# Fitting an antibody to a ParB-family partition protein

The surface this antibody covers is made of helices and adjoining loops, with arginines and glutamates set among aromatic and aliphatic side chains. It belongs to a ParB/RepB/Spo0J family partition protein from Lachnospiraceae, and the sequence may represent a single domain.

Target: MINENLMCPSAHNEPGTGSVLVKLEELHSFKEHPFKVERNQELFELRRSIEQEGILVPLLVRKNPYGDGYEIIAGHRRKEAALWAGLENAPVMIRELNNEQAIIAMVDSVRP

Starting antibody Fv: VH: QVQLQESGPGLVAPSQSLSITCTVSGFSLTSAIINWVRQPPGKGLEWLGMILVNGSTYYNSALKSRLSISKDNSKSQVFLKMNSLHTDDTARYYCARSFLSGLDYWGQGTTVTVSS VL: DIVLTQSPASLSASVGETVTITCRASGNIGDALAWYQQKQGKSPQLLVYYADKLADGVPSRFSGSGSGTQYSLKINSLQPDDFGSYYCQHDFQDPDTFGGGTKLEIK

In silico complex, binder last:
Amino acid sequence: MINENLMCPSAHNEPGTGSVLVKLEELHSFKEHPFKVERNQELFELRRSIEQEGILVPLLVRKNPYGDGYEIIAGHRRKEAALWAGLENAPVMIRELNNEQAIIAMVDSVRP
Amino acid sequence: QVQLQESGPGLVAPSQSLSITCTVSGFSLTSAIINWVRQPPGKGLEWLGMILVNGSTYYNSALKSRLSISKDNSKSQVFLKMNSLHTDDTARYYCARSFLSGLDYWGQGTTVTVSS
Amino acid sequence: DIVLTQSPASLSASVGETVTITCRASGNIGDALAWYQQKQGKSPQLLVYYADKLADGVPSRFSGSGSGTQYSLKINSLQPDDFGSYYCQHDFQDPDTFGGGTKLEIK
Repeated sequence: MINENLMCPSAHNEPGTGSVLVKLEELHSFKEHPFKVERNQELFELRRSIEQEGILVPLLVRKNPYGDGYEIIAGHRRKEAALWAGLENAPVMIRELNNEQAIIAMVDSVRP
Repeated sequence: QVQLQESGPGLVAPSQSLSITCTVSGFSLTSAIINWVRQPPGKGLEWLGMILVNGSTYYNSALKSRLSISKDNSKSQVFLKMNSLHTDDTARYYCARSFLSGLDYWGQGTTVTVSS
Repeated sequence: DIVLTQSPASLSASVGETVTITCRASGNIGDALAWYQQKQGKSPQLLVYYADKLADGVPSRFSGSGSGTQYSLKINSLQPDDFGSYYCQHDFQDPDTFGGGTKLEIK
């Protein structure tokens, strides 16, 4: 079973002040650079870690400029692993980024 | 009380499409992953695919081009569609709920026969 | 795809005997293995998850073991109700697959 007690104690949406819990169904993949997350060994290991310890590093998101909810800037694999682990919520850090800033942040988050 | 029940057409002609409905009760589809598994007569189990709580789907690689899984959370229903049926698709079709590395609750299954 | 090979394909045993069924994976699957029992005419039932953890209500005479690529299901003191087919399954990576099954017949 998933332990979510390690998640953020605050519901604030201010950048850098803490993480908040958001329903996984409100999290959308980054639209301009869609990612395909595959069910592979690395994702399985992440799923097992999440089942045992919860999501320790919050996802980075912004308010969805194309609709409701939030757009993921960093953490697409954590979102998918959390879904596979059966979680309903995930901790996120909400940042105010325009489209250009979001693209830069997203590209930096996926660099090797 | 957790229950899953499959409902399908019984007999279908080759080249047509199969549609099966899995109706669940005792839990919410917004918090569960549902899998589809089939079993041809006298043969073993074959995983077909699954649908996650948010609607994301994963499929058996050999059947991916012919399969579609969807759901309606408000009706507590999950749907399996398979196109371009062959007689080899004759099987008992099950839906089942994920529990960690396994499938803890299964429906009774519905038999689909693909024949002229 | 990871192929699960079960052996034996079938076996006969007497009530009271101990039997072991094996499942070999074509690649590492860690602890991502489940075992199922399917009695004639019924749906499969989960016996073991994460290789060695018993599902609720499963008698302790069933036990799972193994890791990596080699796994076993052991049934101590066979009962008449234990005959049927047994399957292993992994969910380590896409796609999930089942083993070919082992048919256990009582002699």

All structures and outcomes here are computed predictions, untested by experiment. Binder residues are marked VH or VL and numbered sequentially along each chain; unmarked residues belong to the target. Each candidate is built on and compared with the incumbent, the best design so far.

## 1. VH Ile33Leu and VL Gln93Gly

What follows from an isomer swap in CDR-H1 and removal of a side chain in CDR-L3?

Result: The candidate is a poorer predicted binder and is dropped. VH Ile33 packs against Trp84, whereas leucine meets Gly86. Glycine gives up the contact VL Gln93 makes with Asn40. Hydrogen bonds from VH Tyr58 to Glu80 and VL Tyr50 to Arg47 also disappear. Either substitution could be responsible.

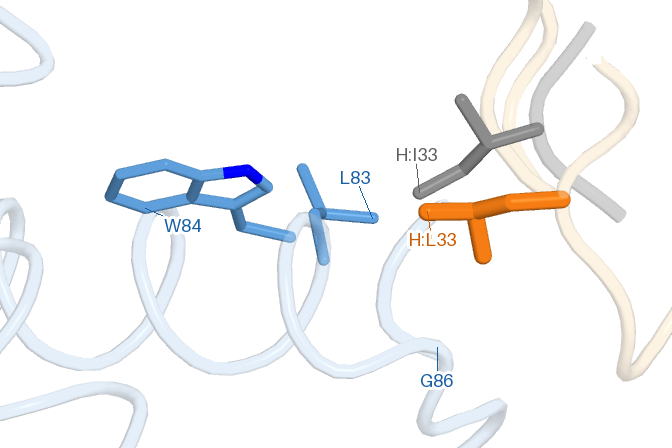
VH Ile33Leu near Leu83, Trp84 and Gly86, with the old side chain gray, the new one orange and target residues blue. Dashes in these pictures mark polar contacts in a single prediction; some don't hold up in repeat predictions, and the text doesn't count them.

## 2. VH Asn54Gln and VL Asp96Glu

How does lengthening a polar side chain in both CDR-H2 and CDR-L3 affect the complex?

Result: The pair is predicted to destabilize it, so the incumbent stays. VH Gln54 still rests on Leu83, and VL Glu96 keeps the salt bridge to Arg39 while also packing against it. These contacts do not explain the decline.

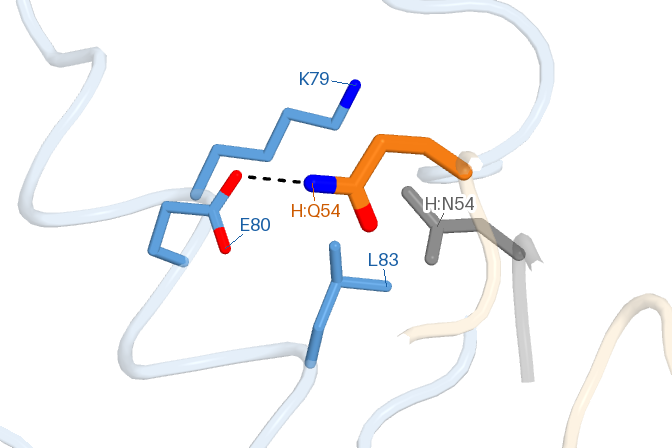
VH Asn54Gln beside Lys79, Glu80 and Leu83.

## 3. VL Asp91Tyr and VL Asp94Leu

What happens when two CDR-L3 aspartates become larger, uncharged residues?

Result: The change is predicted to be severely damaging and is discarded. In the incumbent, VL Asp91 forms a salt bridge with Arg47, and VL Asp94 holds Arg39 by both charge and a backbone hydrogen bond. The candidate cannot be placed reliably on the target. Leaving the arginines with fewer acidic partners is a plausible cause, though the substitutions are not separated.

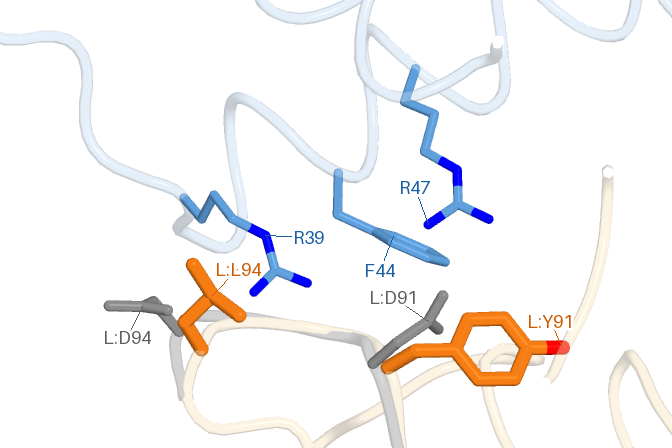
VL Asp91Tyr and Asp94Leu, overlaid on the earlier pose, with Arg39, Phe44 and Arg47.

## 4. VH Tyr58Thr

What does exchanging one hydroxyl-bearing residue for another do in CDR-H2?

Result: It yields a much poorer predicted binder, which is set aside. VH Tyr58 lies against Arg39 and hydrogen-bonds to Glu80; with threonine, no dependable binding arrangement emerges. This lone substitution suggests that a hydroxyl is not enough without the ring's reach and flat surface.

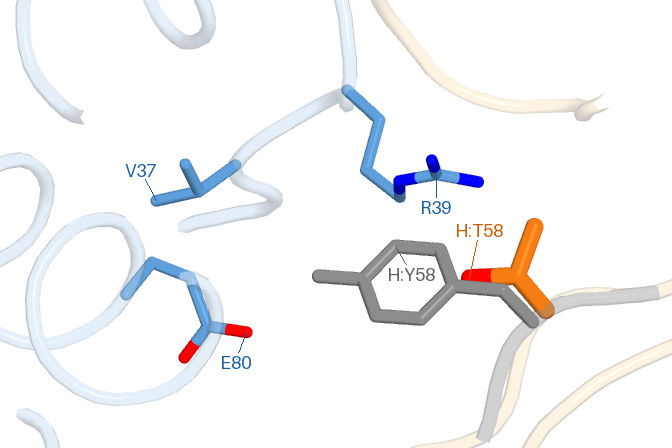
VH Tyr58Thr, overlaid on the earlier pose, near Val37, Arg39 and Glu80.

## 5. VH Leu52Val and VL Asp91Glu

How does a shorter hydrophobic residue in CDR-H2 combine with a longer acid in CDR-L3?

Result: The combination is predicted to destabilize the complex greatly and is not kept. The incumbent has VH Leu52 on Leu83 and VL Asp91 paired with Arg47, but the candidate's position is uncertain. Valine may offer too little surface, or glutamate may misplace an otherwise suitable charge.

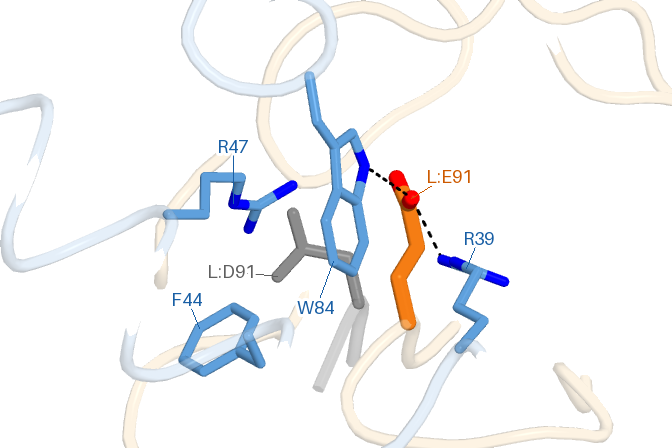
VL Asp91Glu among Arg39, Phe44, Arg47 and Trp84.

## 6. VH Leu52Phe and VH Phe99His

What comes of adding an aromatic ring to CDR-H2 and making one in CDR-H3 more polar?

Result: This is a better predicted binder and becomes the incumbent. The antibody shifts on the target. Where VH Leu52 touches Leu83, phenylalanine nestles among Val37, Arg39, Leu43, Glu80 and Trp84. VH His99 only grazes Trp84 and Gly86, while its predecessor has no consistent contact.

The backbones of VH Val53 and VH Asn54 now hydrogen-bond to Glu80, and VH Met50 reaches Trp84, although the VH Tyr58–Glu80 and VL Tyr50–Arg47 bonds are lost. The ring filling a largely hydrophobic hollow is the likeliest explanation, but neither substitution is tested alone.

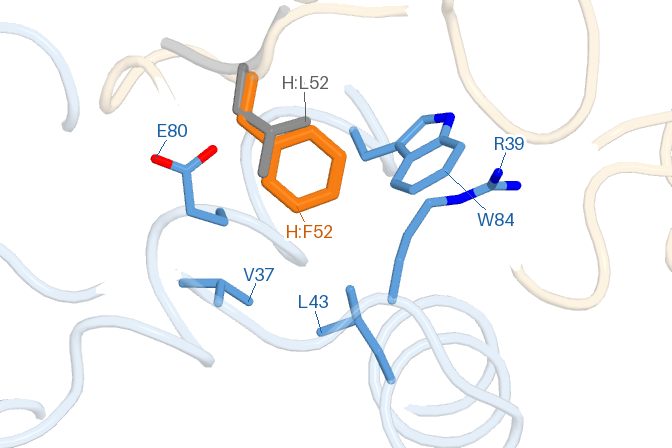
VH Leu52Phe among Val37, Arg39, Leu43, Glu80 and Trp84, with the earlier binder overlaid on the new pose.

## 7. VL Asp31Val and VL Asp96Glu

How does the design respond to removing a CDR-L1 acid and lengthening one in CDR-L3?

Result: These substitutions are predicted to be highly damaging, and the incumbent remains. Valine still packs against Arg48 but cannot make the salt bridge of VL Asp31. VL Glu96 retains its pairing with Arg39. Farther away, VH Phe52 slips from Val37 and Leu43 toward Leu83, so the cost may extend beyond the missing charge.

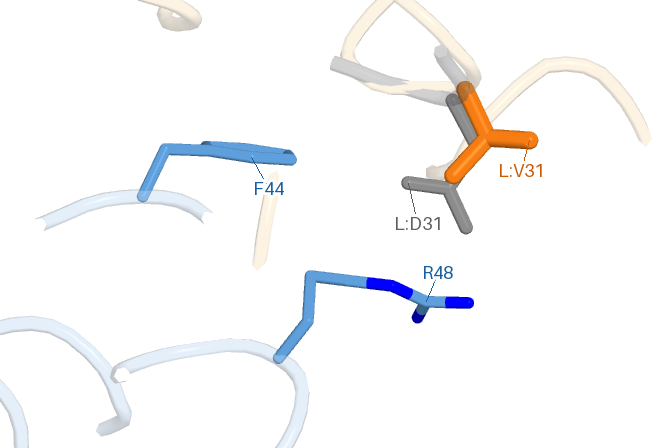
VL Asp31Val beside Phe44 and Arg48.

## 8. VH Asn54Asp and VL Asp31Val

What if CDR-H2 gains an acid while CDR-L1 loses one?

Result: The pair is predicted to be tolerated, with essentially no change, and is not carried forward. The salt bridge to Arg48 again gives way to packing alone. VH Asp54 keeps the backbone bond to Glu80, but loses asparagine's hydrogen bond to the Phe35 backbone and brings a like charge near Glu80. The contacts do not show why this costs nothing overall.

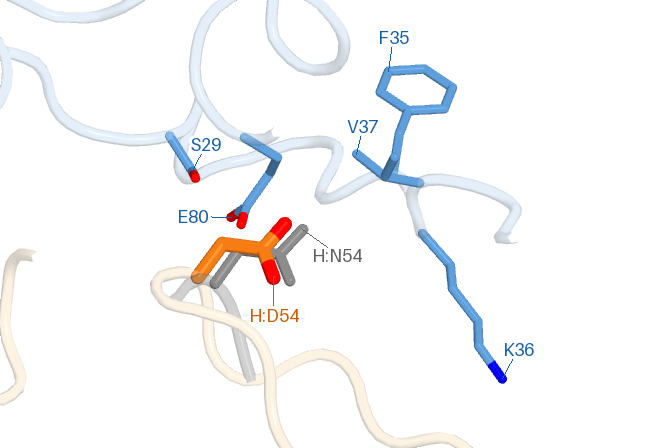
VH Asn54Asp near Ser29, Phe35, Lys36, Val37 and Glu80.

## 9. VH Phe52Glu and VL Asp91Glu

What is the effect of glutamate at these CDR-H2 and CDR-L3 positions?

Result: The candidate is a far poorer predicted binder and is discarded. It has no trustworthy placement. Replacing VH Phe52 would put a charge into the hollow by Leu43 and Trp84, close to acidic Glu80. Lengthening VL Asp91 could also disturb its bonds to Arg39 and Arg47 and its packing on Trp84.

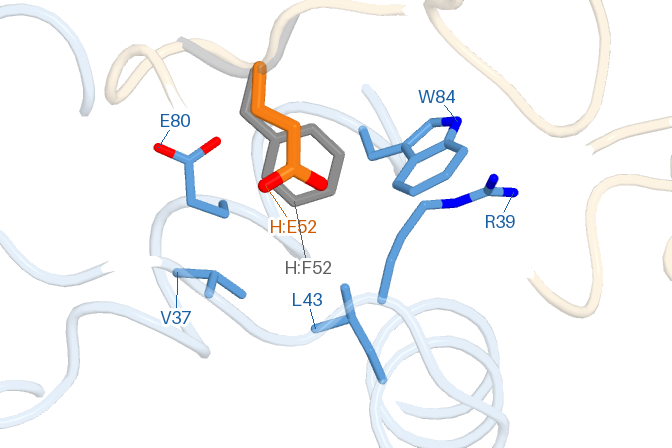
VH Phe52Glu, overlaid on the earlier pose, among Val37, Arg39, Leu43, Glu80 and Trp84.

## 10. VH Thr30Ser and VH Leu100Arg

How does trimming a CDR-H1 residue and placing a positive charge in CDR-H3 turn out?

Result: The pair is predicted to be advantageous, making this the new incumbent. VH Arg100 preserves leucine's backbone bonds to Arg47 and Trp84, and trades packing on Ala85 for packing and a salt bridge with Glu51. Serine loses only the faint contacts of VH Thr30 with Glu25 and Leu83. A backbone bond between VL Asp91 and Arg47 also goes. Reaching Glu51 probably explains the gain, though serine may contribute.

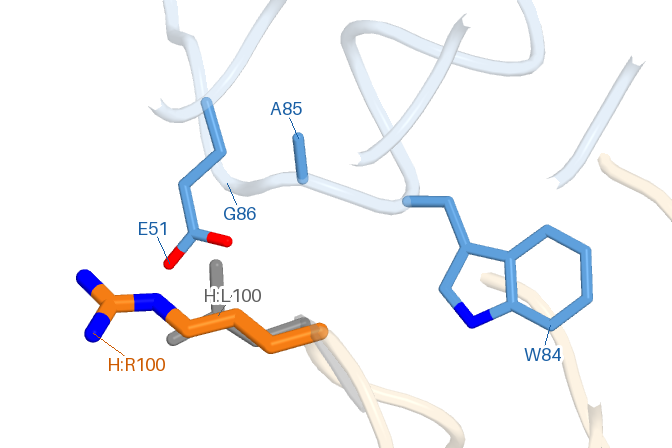
VH Leu100Arg with Glu51, Trp84, Ala85 and Gly86.

## 11. VH Ser31Glu and VH Tyr58Leu

What happens with an acid in CDR-H1 and an aliphatic residue in place of the CDR-H2 tyrosine?

Result: Together they are predicted to destabilize the complex severely, and neither is kept. No reliable docking emerges. In the incumbent, VH Tyr58 packs against Lys36 and Arg39 and hydrogen-bonds to the Val37 backbone, a bond leucine's side chain cannot make. VH Ser31 just brushes Glu25 and Leu83, so glutamate there might add repulsion.

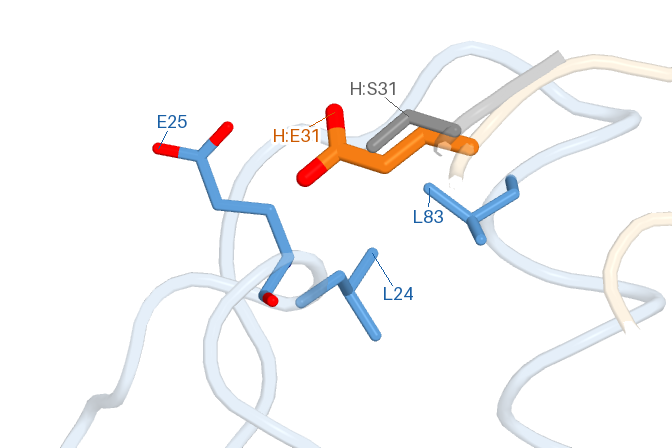
VH Ser31Glu, overlaid on the earlier pose, near Leu24, Glu25 and Leu83.

## 12. VH Asn54Asp

What does this CDR-H2 amide-to-acid substitution do on its own?

Result: It is predicted to stabilize the complex and joins the incumbent. Like asparagine, aspartate packs against Glu80 and bonds to it through the backbone, now despite their like charges. VH Ser56 gains contact with Lys36, and VL Asp91 with Trp84. The local contacts do not explain the benefit, which may come from a subtle resettling. VL Asp31Val could have masked it in candidate 8, though that candidate had a different parent.

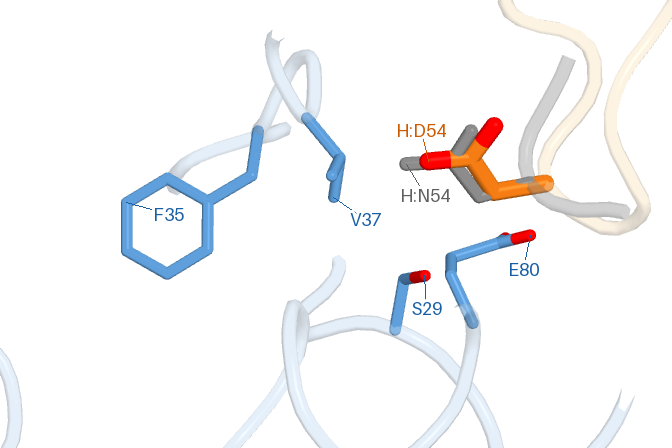
VH Asn54Asp near Ser29, Phe35, Val37 and Glu80.

## 13. VH Ile33Leu and VH Tyr58Thr

How do these CDR-H1 and CDR-H2 substitutions fare together on the current incumbent?

Result: They make a much poorer predicted binder and are dropped. VH Leu33 stays on Trp84, but threonine keeps none of the hold VH Tyr58 has on Lys36, Val37 and Arg39. VL Asp94 gains a salt bridge to Arg39, while VL Asp91 loses contacts with Arg39 and Trp84. Given candidate 4, the missing tyrosine is the likelier cause.

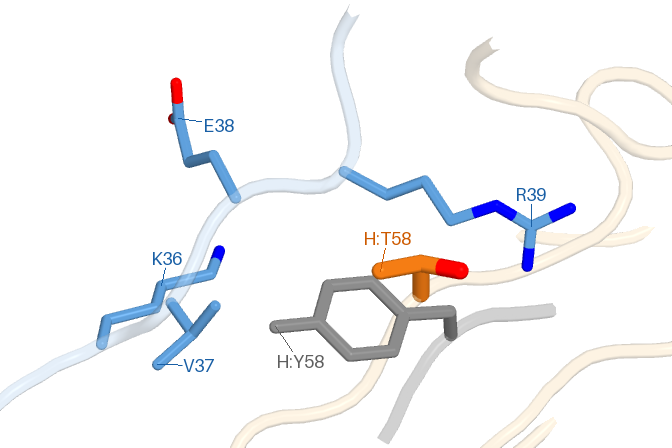
VH Tyr58Thr beside Lys36, Val37, Glu38 and Arg39.

## 14. VH Ser31Arg

What does a long, positive side chain do at this CDR-H1 position?

Result: It is predicted to be damaging, so serine stays. Arginine turns a glancing contact with Glu25 into packing, but forms no salt bridge. The contacts leave the decline unexplained; a nearby opposite charge evidently does not guarantee a gain.

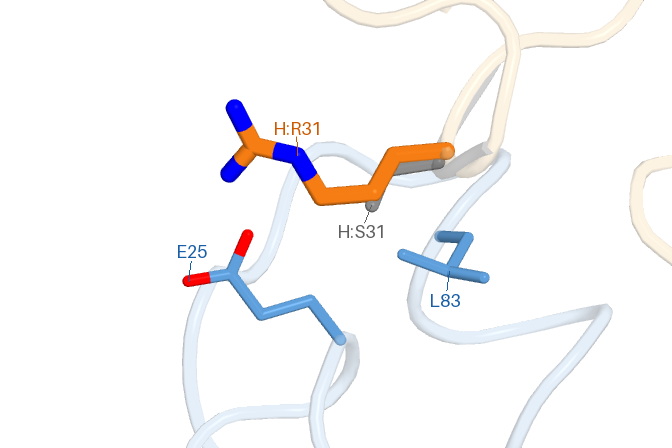
VH Ser31Arg with Glu25 and Leu83.

## 15. VL Asp31Val and VL Gln93Gly

What follows from replacing polar side chains in CDR-L1 and CDR-L3 with valine and glycine?

Result: The pair is predicted to destabilize the complex greatly and is not adopted. Valine touches Arg48 without the salt bridge, and glycine gives up Asn40, merely skimming Arg39. VH Met50 also leaves Trp84, and VH Val53 and VH Asp54 lose contacts with Glu80. Weaker VL anchoring may loosen the whole interface.

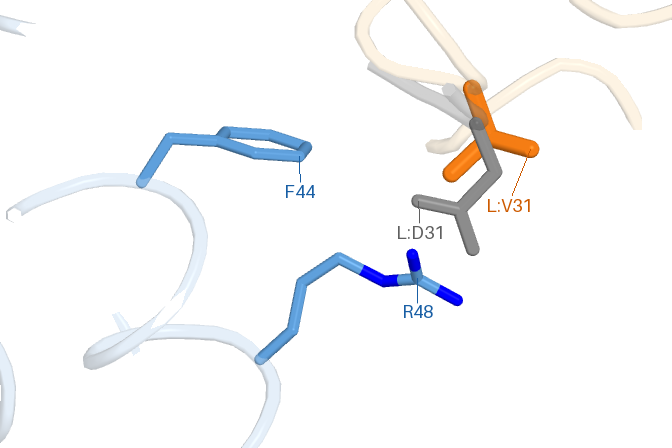
VL Asp31Val next to Phe44 and Arg48.

## The best design

Candidate 12 is the best overall and a far better predicted binder than the start, with a confidently modelled interface. It carries VH Thr30Ser, Leu52Phe, Asn54Asp, Phe99His and Leu100Arg, with VL unchanged.

Final sequence: VH: QVQLQESGPGLVAPSQSLSITCTVSGFSLSSAIINWVRQPPGKGLEWLGMIFVDGSTYYNSALKSRLSISKDNSKSQVFLKMNSLHTDDTARYYCARSHRSGLDYWGQGTTVTVSS VL: DIVLTQSPASLSASVGETVTITCRASGNIGDALAWYQQKQGKSPQLLVYYADKLADGVPSRFSGSGSGTQYSLKINSLQPDDFGSYYCQHDFQDPDTFGGGTKLEIK

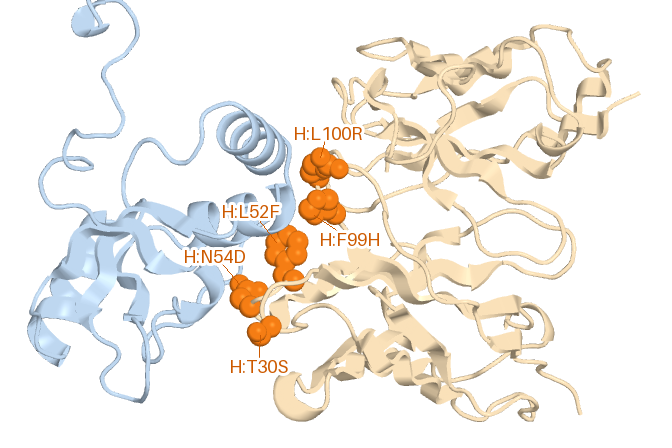
The final complex, with the target pale blue, the binder pale orange and side chains that differ from the start as orange spheres.

## What this target wants

The predictions favor aromatic residues in CDR-H2: phenylalanine at VH 52 in the hollow lined by Val37, Leu43 and Trp84, and tyrosine at VH 58 along Lys36 to Arg39. VH Ile33 and VH Met50 help cover Trp84, while VL Phe92 and VL Tyr50 cover Phe44.

They also favor short acids facing the target's arginines: VL Asp31 for Arg48, VL Asp91 for Arg47, and VL Asp96 for Arg39, supported by the backbone of VL Asp94. Aspartate is preferred at VH 54, for unclear reasons. Arginine suits VH 100, where it reaches Glu51, although the final model shows packing there without the salt bridge.

The clearest things to avoid are threonine at VH 58 and arginine at VH 31, each unfavorable alone. On the weaker evidence of paired substitutions, the predictions also discourage a small or acidic residue at VH 52, leucine at VH 33 or 58, glycine at VL 93, and lengthening or neutralizing these VL aspartates.